Student: The target is prefoldin subunit alpha from Archaea, with this sequence: MEKNKQMLQEKYLEFQTQEQKIKQLQASLQNIDSQILELKSMQDAITDLQKVKDGSEVLMPVTPGMFVKGTITDSKKILVNVGSNVVVDKTIKETLGLLDKQSREVESIRQQFIGEMQKVTDRMQALEMELQSLVSGEE

The starting nanobody, numbered sequentially along its chain, is: QVQLVESGGGLVQPGRSLRLSCAASGYVLVLYDLAWYRQAPGKQRELVASINSLYETYYADSVKGRFTISRDNGKNTVYLQMNSLKPEDTAVYYCNVGRLGYWGQGTQVTVSS

Modelled complex:
């Protein structure tokens, strides 16, 4: 029947839309997971600064595998870029607090994307069943 | 593919307000510095405001006290609240993701009586 052909076409187009949506969600989740790892690395590095004193010798990377030696002149402060090469001072405690807040935000966003992926997956499964029913002609 | 889409521009009278939005798709921006730039006809593009991933902000002197940058990481969006608009604020406004080098297409703001 002509109505079944129209419904089949509509369901197929919706299925294609859901496929593109899930690809975008998967890419976003990979990006989020990468940012979670980066945040953990940043928290570890800032935590390790608590062990460093003024005058400590450090290796400063120049290019991969090449370093120069430097000396920490102020181990109590982190300089944070705020744009246009302008920096502000933050304490290690302030910085760790902000990184913890960022970690909670990223995890909350991750959970939102997982939930959306479940909705898309459920809809795609339903569309597959509806498409199979329309092809078989059962009504 | 990362896309940045600015919106909220328009024609307004001096002293009025506009709120610009820039929504990102294809990339989650939580750890990135975000900025608004503007370019008036015949001038170079200039930084208006920036907000880093730690919510620290910077403003150009010409807009301090009138403009406010903010971010909503849940919506993957950066905002520019522009109050007390002046004819000198007339420009195309662009959002930018700093270390990634991505730019939006821009939104026109015109302040004229």

Tutor: Every structure and binding outcome here comes from computational prediction rather than measurement.

Student: How does a candidate with Y27K, L54R and T57S fare against the starting design?

Tutor: It is predicted to fare worse, with no reliable pose. Originally, Y27 in CDR1 hydrogen-bonds to target N31, while in CDR2, L54 rests against target V80 and L98 and T57 grazes target V82. Arginine may suit that hydrophobic patch poorly, but the substitutions are not tested separately. The start remains the parent sequence.

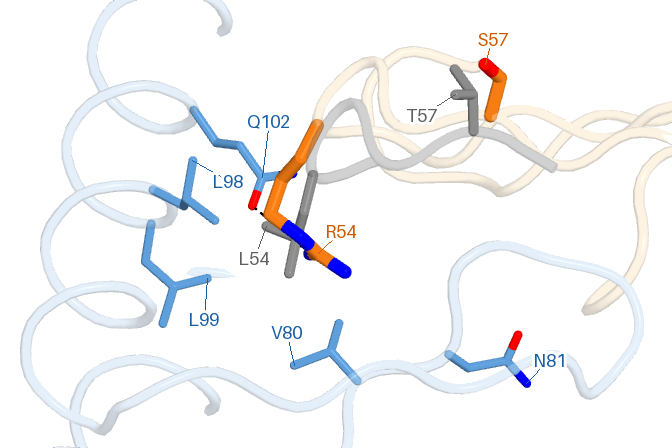
L54R and T57S near target V80, L98 and L99, with old side chains gray, new ones orange and target residues blue. Throughout, dashed lines are the polar contacts of just the one model drawn; a bond that most other predictions lack is treated as absent in the text.

Student: Would Y55F help or hurt the interaction?

Tutor: Hurt, by prediction, so it is dropped. Y55 in CDR2 lies against target E105 and hydrogen-bonds to it. Phenylalanine lacks the hydroxyl for that bond, but the complex is too uncertain to show whether this is the cause.

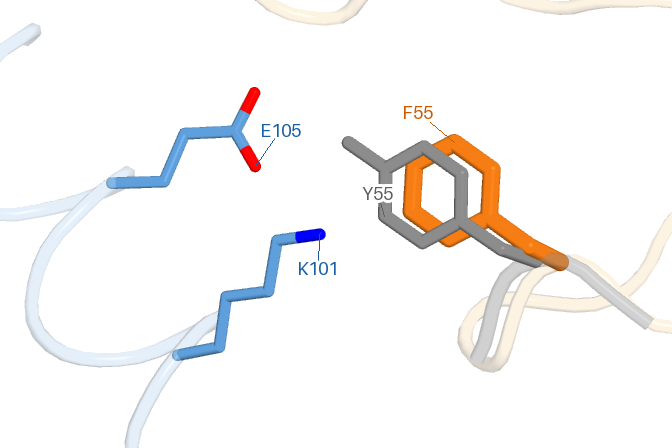
Y55F beside target K101 and E105.

Student: Estimate whether E56D improves, impairs or maintains binding.

Tutor: It likely improves binding. Both acids at this CDR2 position form a salt bridge with target K90 and touch target V82 and V88, although aspartate no longer packs against the lysine. The shorter side chain may hold the charge pair with less flexibility. D56 joins the parent sequence.

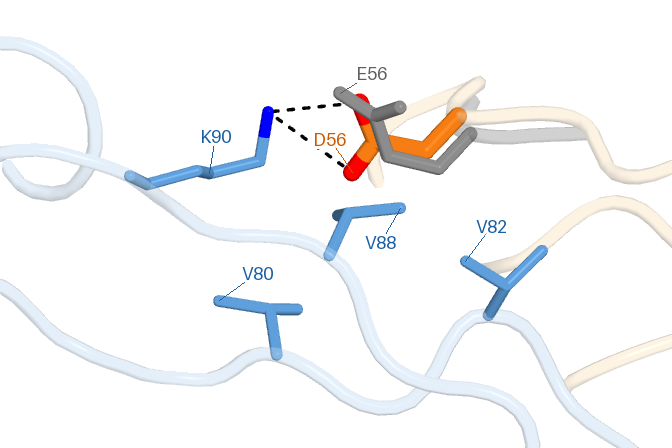
E56D with target V82, V88 and K90.

Student: Do L31I and L54F together hurt or help?

Tutor: They are predicted to help, and both are kept. In CDR1, I31 retains the leucine's packing on target Q35, E38 and L39 but loses a backbone hydrogen bond to Q35. Where L54 touches target K90 and L98, F54 also reaches V80, T95 and L99. The ring plausibly fills the hydrophobic space between strand and helix better, though the gain belongs to the pair.

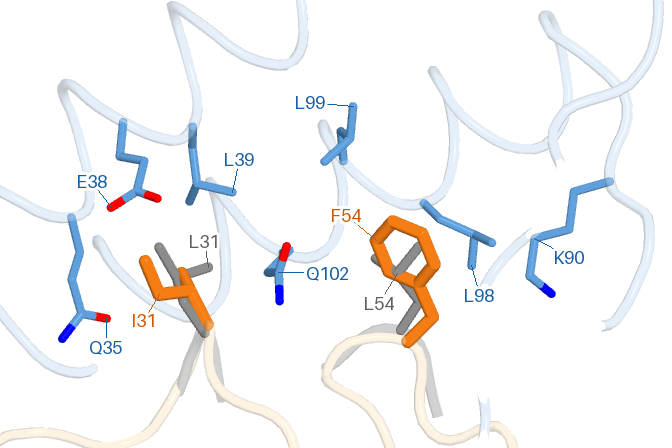
L31I and L54F with target Q35, E38, L39, K90, L98 and L99.

Student: If we make N52M and D56E, do we lose affinity?

Tutor: Yes, predicted affinity falls sharply. N52 in CDR2 hydrogen-bonds to the backbone of target N81, whereas methionine only leans against N81 and V82. E56 keeps the salt bridge to target K90 but loses contact with V82. Binder Y55 gains packing on target E105, yet the lost hydrogen bond and the return to the longer acid may outweigh it.

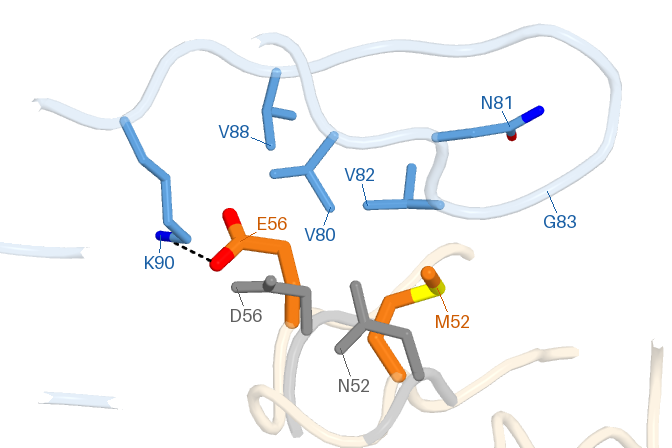
N52M and D56E with target N81, V82 and K90.

Student: How does the Y27Q, V30N and D56F candidate compare with the parent sequence?

Tutor: It is predicted to fare far worse, and no dependable pose emerges. It replaces the tyrosine bonded to target N31, puts a polar group where V30 in CDR1 meets target V106, and removes the charge paired with target K90. Any of these could contribute.

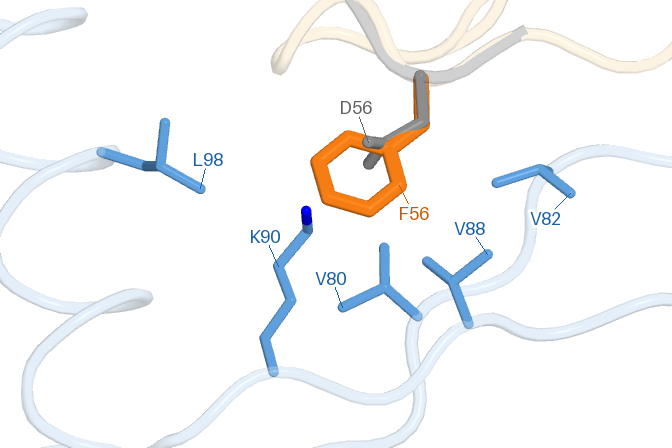
D56F near target V82, V88 and K90, with the variant laid onto the parent's pose.

Student: Would Y55F help or hurt in the current parent sequence?

Tutor: Neither, really, in the prediction. The hydrogen bond to target E105 disappears, and F55 has no lasting contact. That bond seems dispensable here, unlike what the same substitution suggests in the starting design, perhaps because neighboring residues now hold better. The parent keeps Y55.

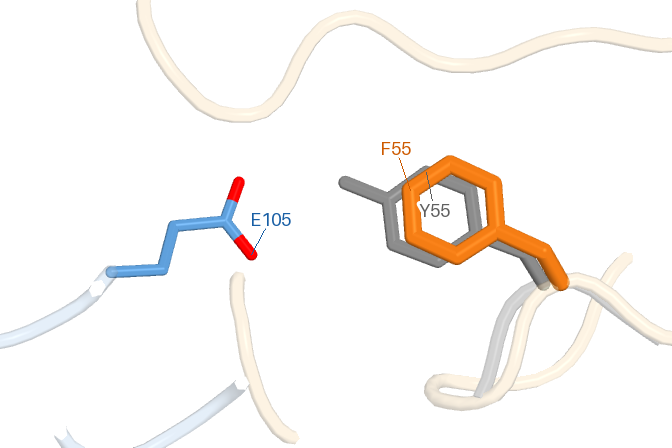
Y55F beside target E105.

Student: Is N52S likely to improve, impair or maintain binding?

Tutor: It likely impairs binding, so N52 stays. Serine touches target V82 but gives up the hydrogen bond to the backbone of target N81. With methionine also missing that bond, asparagine appears to have the right reach and polarity for this strand.

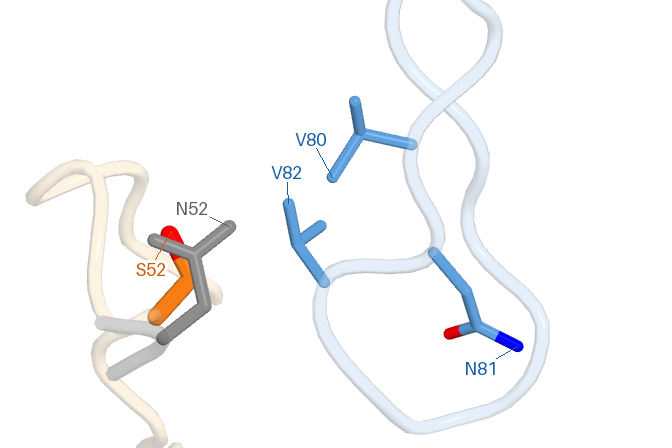
N52S with target V80, N81 and V82.

Student: Say whether combining Y27D, I31H and D56T hurts or helps.

Tutor: It hurts badly in the prediction, leaving no trustworthy pose. In the parent, these positions meet target N31, the Q35, E38 and L39 patch, and K90, respectively. Histidine is more polar than isoleucine and threonine cannot form a salt bridge, but their effects cannot be separated from that of Y27D.

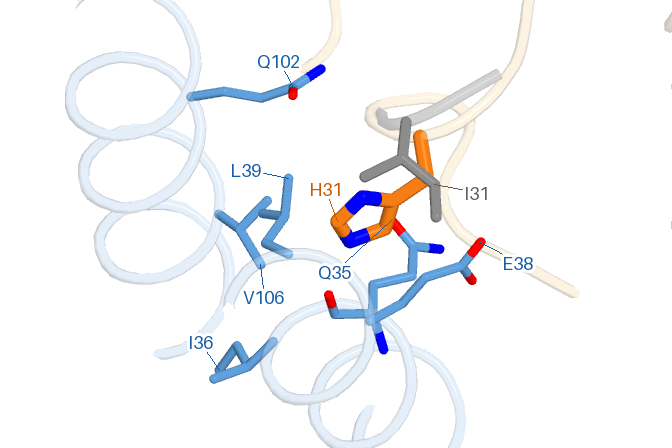
I31H near target Q35, E38 and L39, with the variant laid onto the parent's pose.

Student: Do we lose affinity with Y55H?

Tutor: No, predicted affinity is about the same. Histidine neither keeps the tyrosine's hydrogen bond to target E105 nor finds another steady partner, again suggesting that this parent can spare the bond.

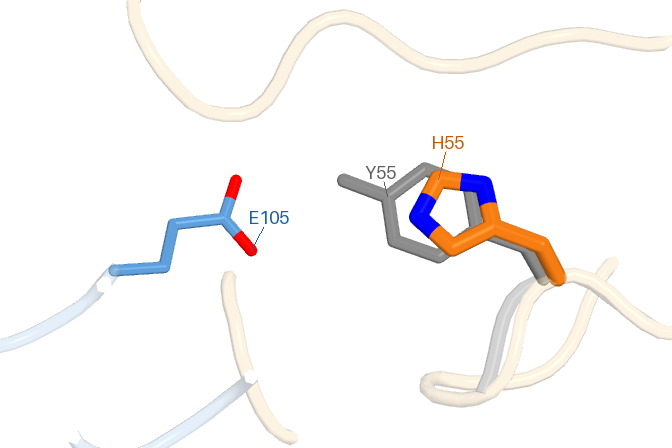
Y55H beside target E105.

Student: How does a candidate with L29F and Y55L fare?

Tutor: About equally, by prediction, and neither substitution is kept. Position 29 in CDR1 only brushes target Q35 with either side chain, while L55 loses the bond to target E105 and makes no persistent contact. Both appear peripheral.

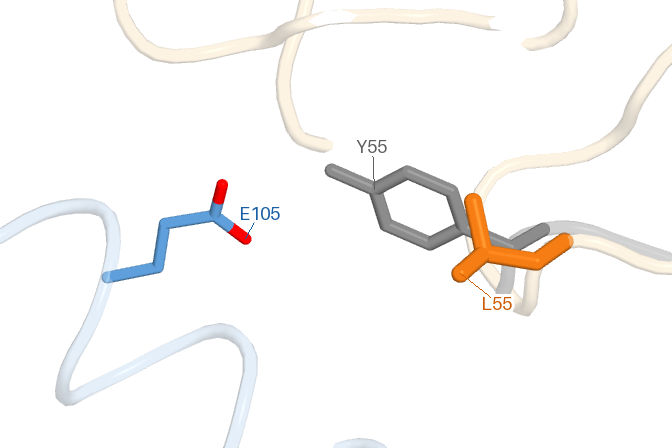
Y55L beside target E105.

Student: Would Y55D help or hurt?

Tutor: Neither, as modelled. Aspartate exchanges the hydrogen bond to target E105 for a glancing contact with target K101. Despite the opposite charges, no salt bridge appears, and the parent sequence is unchanged.

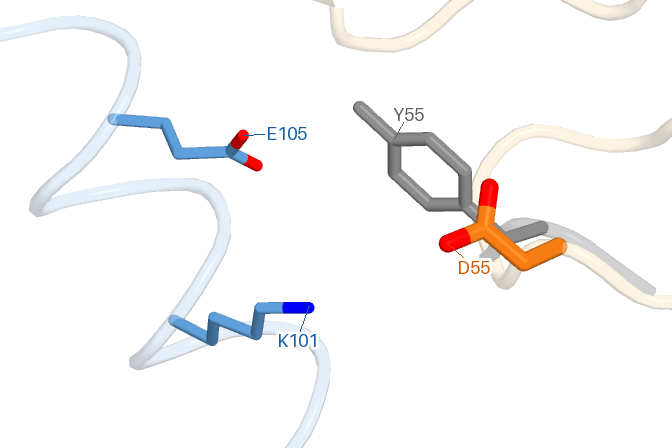
Y55D with target K101 and E105.

Student: What is your estimate for Y58A?

Tutor: It likely maintains binding. Y58 in CDR2 covers target V82, G83, S84 and V86, while alanine touches only V86. The contacts do not explain why losing so much costs so little. Without a gain, Y58 stays.

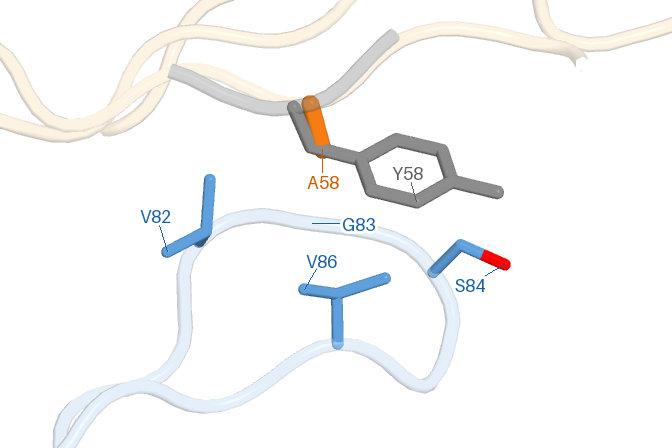
Y58A with target V82, G83, S84 and V86.

Student: Do Y27A, V28I and Y58W together hurt or help?

Tutor: They are predicted to help, and all enter the parent sequence. A27 still touches target N31 without the tyrosine's hydrogen bond. In CDR1, I28 preserves the valine's backbone bonds to target N31 and Q35 and its packing on I32, trading F113 for Q35, V106 and I109. W58 covers target V82, S84 and V86 but not G83. Elsewhere, binder V30 gains packing on target Q102, and binder Y55 loses its bond to target E105. A snugger hydrophobic fit against the helices is plausible, but no substitution earns individual credit.

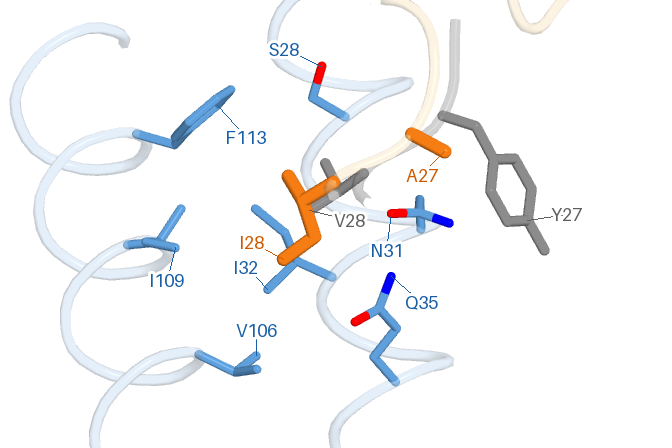
Y27A and V28I with target N31, I32, Q35, V106, I109 and F113.

Student: If we make F54L and Y55F, does affinity fall?

Tutor: Yes, it is predicted to. L54 keeps target V80, K90 and L98 but loses the ring's contacts with T95, L99 and Q102. Y55 only skims target E105, and F55 has no steady partner. Small gains elsewhere, such as binder D56 touching target V88, do not compensate. Since Y55F is neutral in the previous parent, the smaller residue at 54 is the likelier cause.

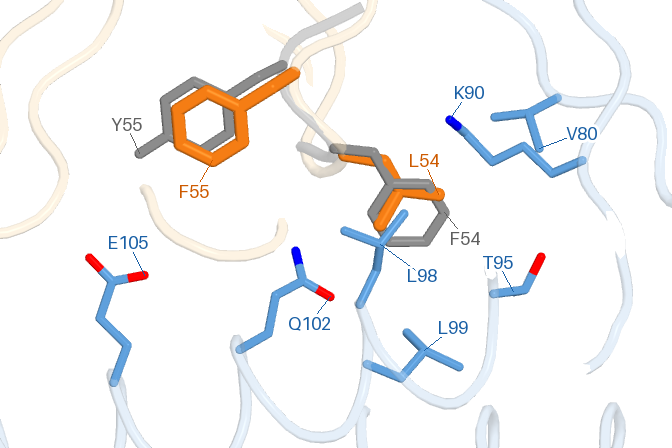
F54L and Y55F with target V80, T95, L98, L99, Q102 and E105.

Student: How does D56F alone compare with the parent sequence?

Tutor: It is predicted to fare far worse, with no credible pose. Aspartate touches target V82 and pairs with target K90, while phenylalanine is uncharged and much bulkier. This substitution suffices for a large loss, probably through the missing salt bridge, crowding or both.

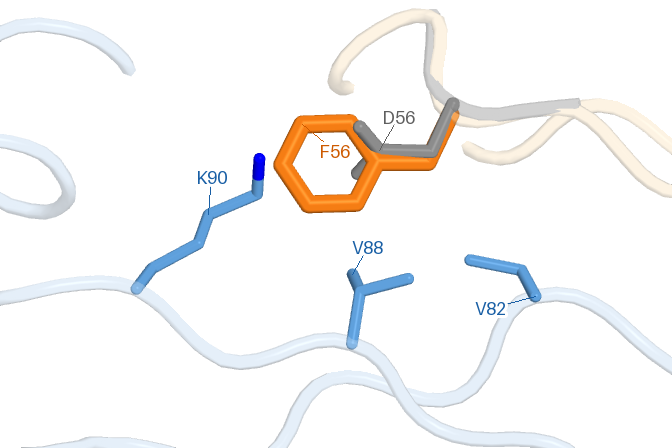
D56F near target V82, V88 and K90, with the variant laid onto the parent's pose.

Student: Would Y55W help or hurt?

Tutor: Neither is predicted, so Y55 stays. Where tyrosine only skims target E105, tryptophan lies against L98, K101, Q102 and E105. Binder V30 gains a backbone bond to target Q102 but loses its packing on E105. Broader contact brings no clear benefit here.

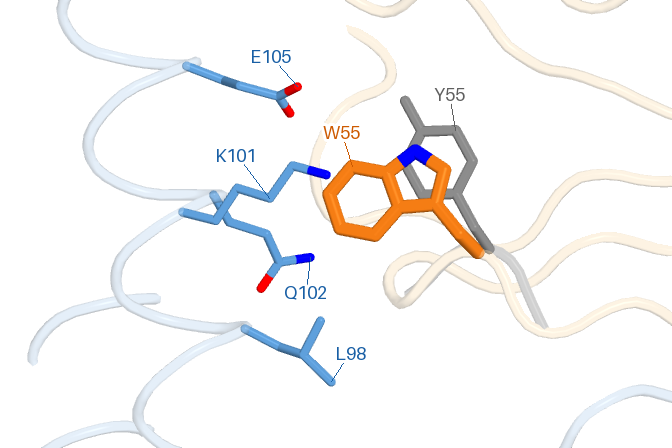
Y55W with target L98, K101, Q102 and E105.

Student: Estimate the effect of V30I with S53T.

Tutor: They likely impair binding and are dropped. I30 keeps the valine's contacts with target Q102, E105 and V106, adding I109 and a backbone bond to Q102. However, T53 in CDR2 loses the serine's side-chain hydrogen bond to target Q102, retaining only the backbone one, and binder I28 loses contact with target V106. The added bulk may disturb a close fit, though either substitution could be responsible.

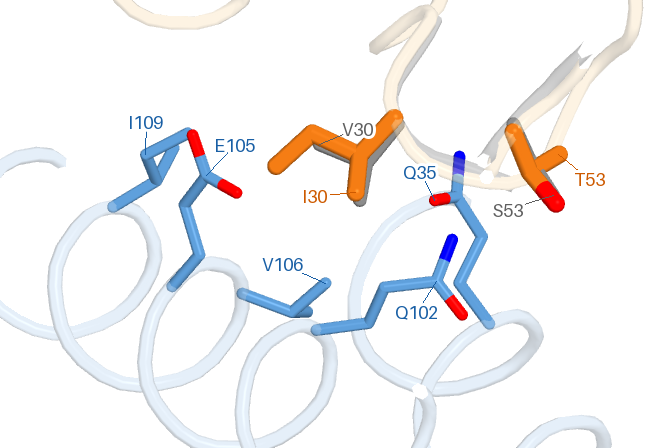
V30I and S53T with target Q102, E105, V106 and I109.

Student: Which design is best overall?

Tutor: The one carrying Y27A, V28I, L31I, L54F, E56D and Y58W. It has a confidently modelled interface and is predicted to bind far better than the start: QVQLVESGGGLVQPGRSLRLSCAASGAILVIYDLAWYRQAPGKQRELVASINSFYDTWYADSVKGRFTISRDNGKNTVYLQMNSLKPEDTAVYYCNVGRLGYWGQGTQVTVSS

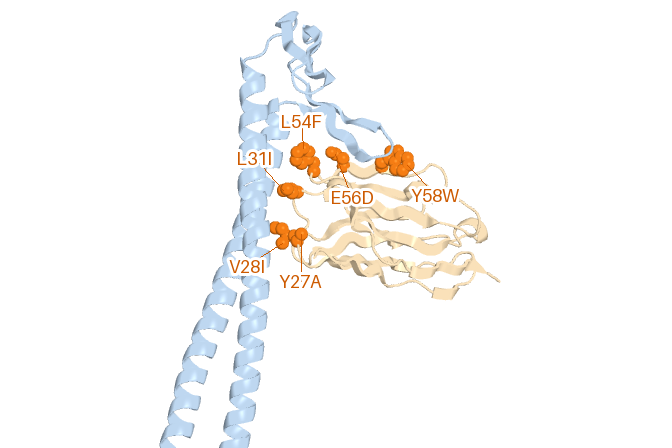
The final complex, with the target pale blue, the binder pale orange and side chains that differ from the start as orange spheres.

Student: What does this target want from a binder?

Tutor: The predictions favor hydrophobic packing anchored by precise polar contacts. In CDR2, they favor phenylalanine at 54 against target V80, L98 and L99, a short acid at 56 for target K90, asparagine at 52 for the backbone of target N81 and, less certainly, serine at 53 for target Q102. In CDR1, they favor branched aliphatic residues at 28, 30 and 31 against the helices, although those preferences come from combined substitutions.

Binder S50, N73 and R99 also make polar contacts with target V82, E105 and E38, respectively, but their importance is untested. Position 27 needs no aromatic ring in the best design, and 29, 55 and 58 appear tolerant once the neighboring contacts are in place.

The predictions argue against removing the acid at 56, losing the hydrogen bond at 52, or putting a smaller or charged residue at 54. Extra bulk that merely adds contacts is not reliably rewarded.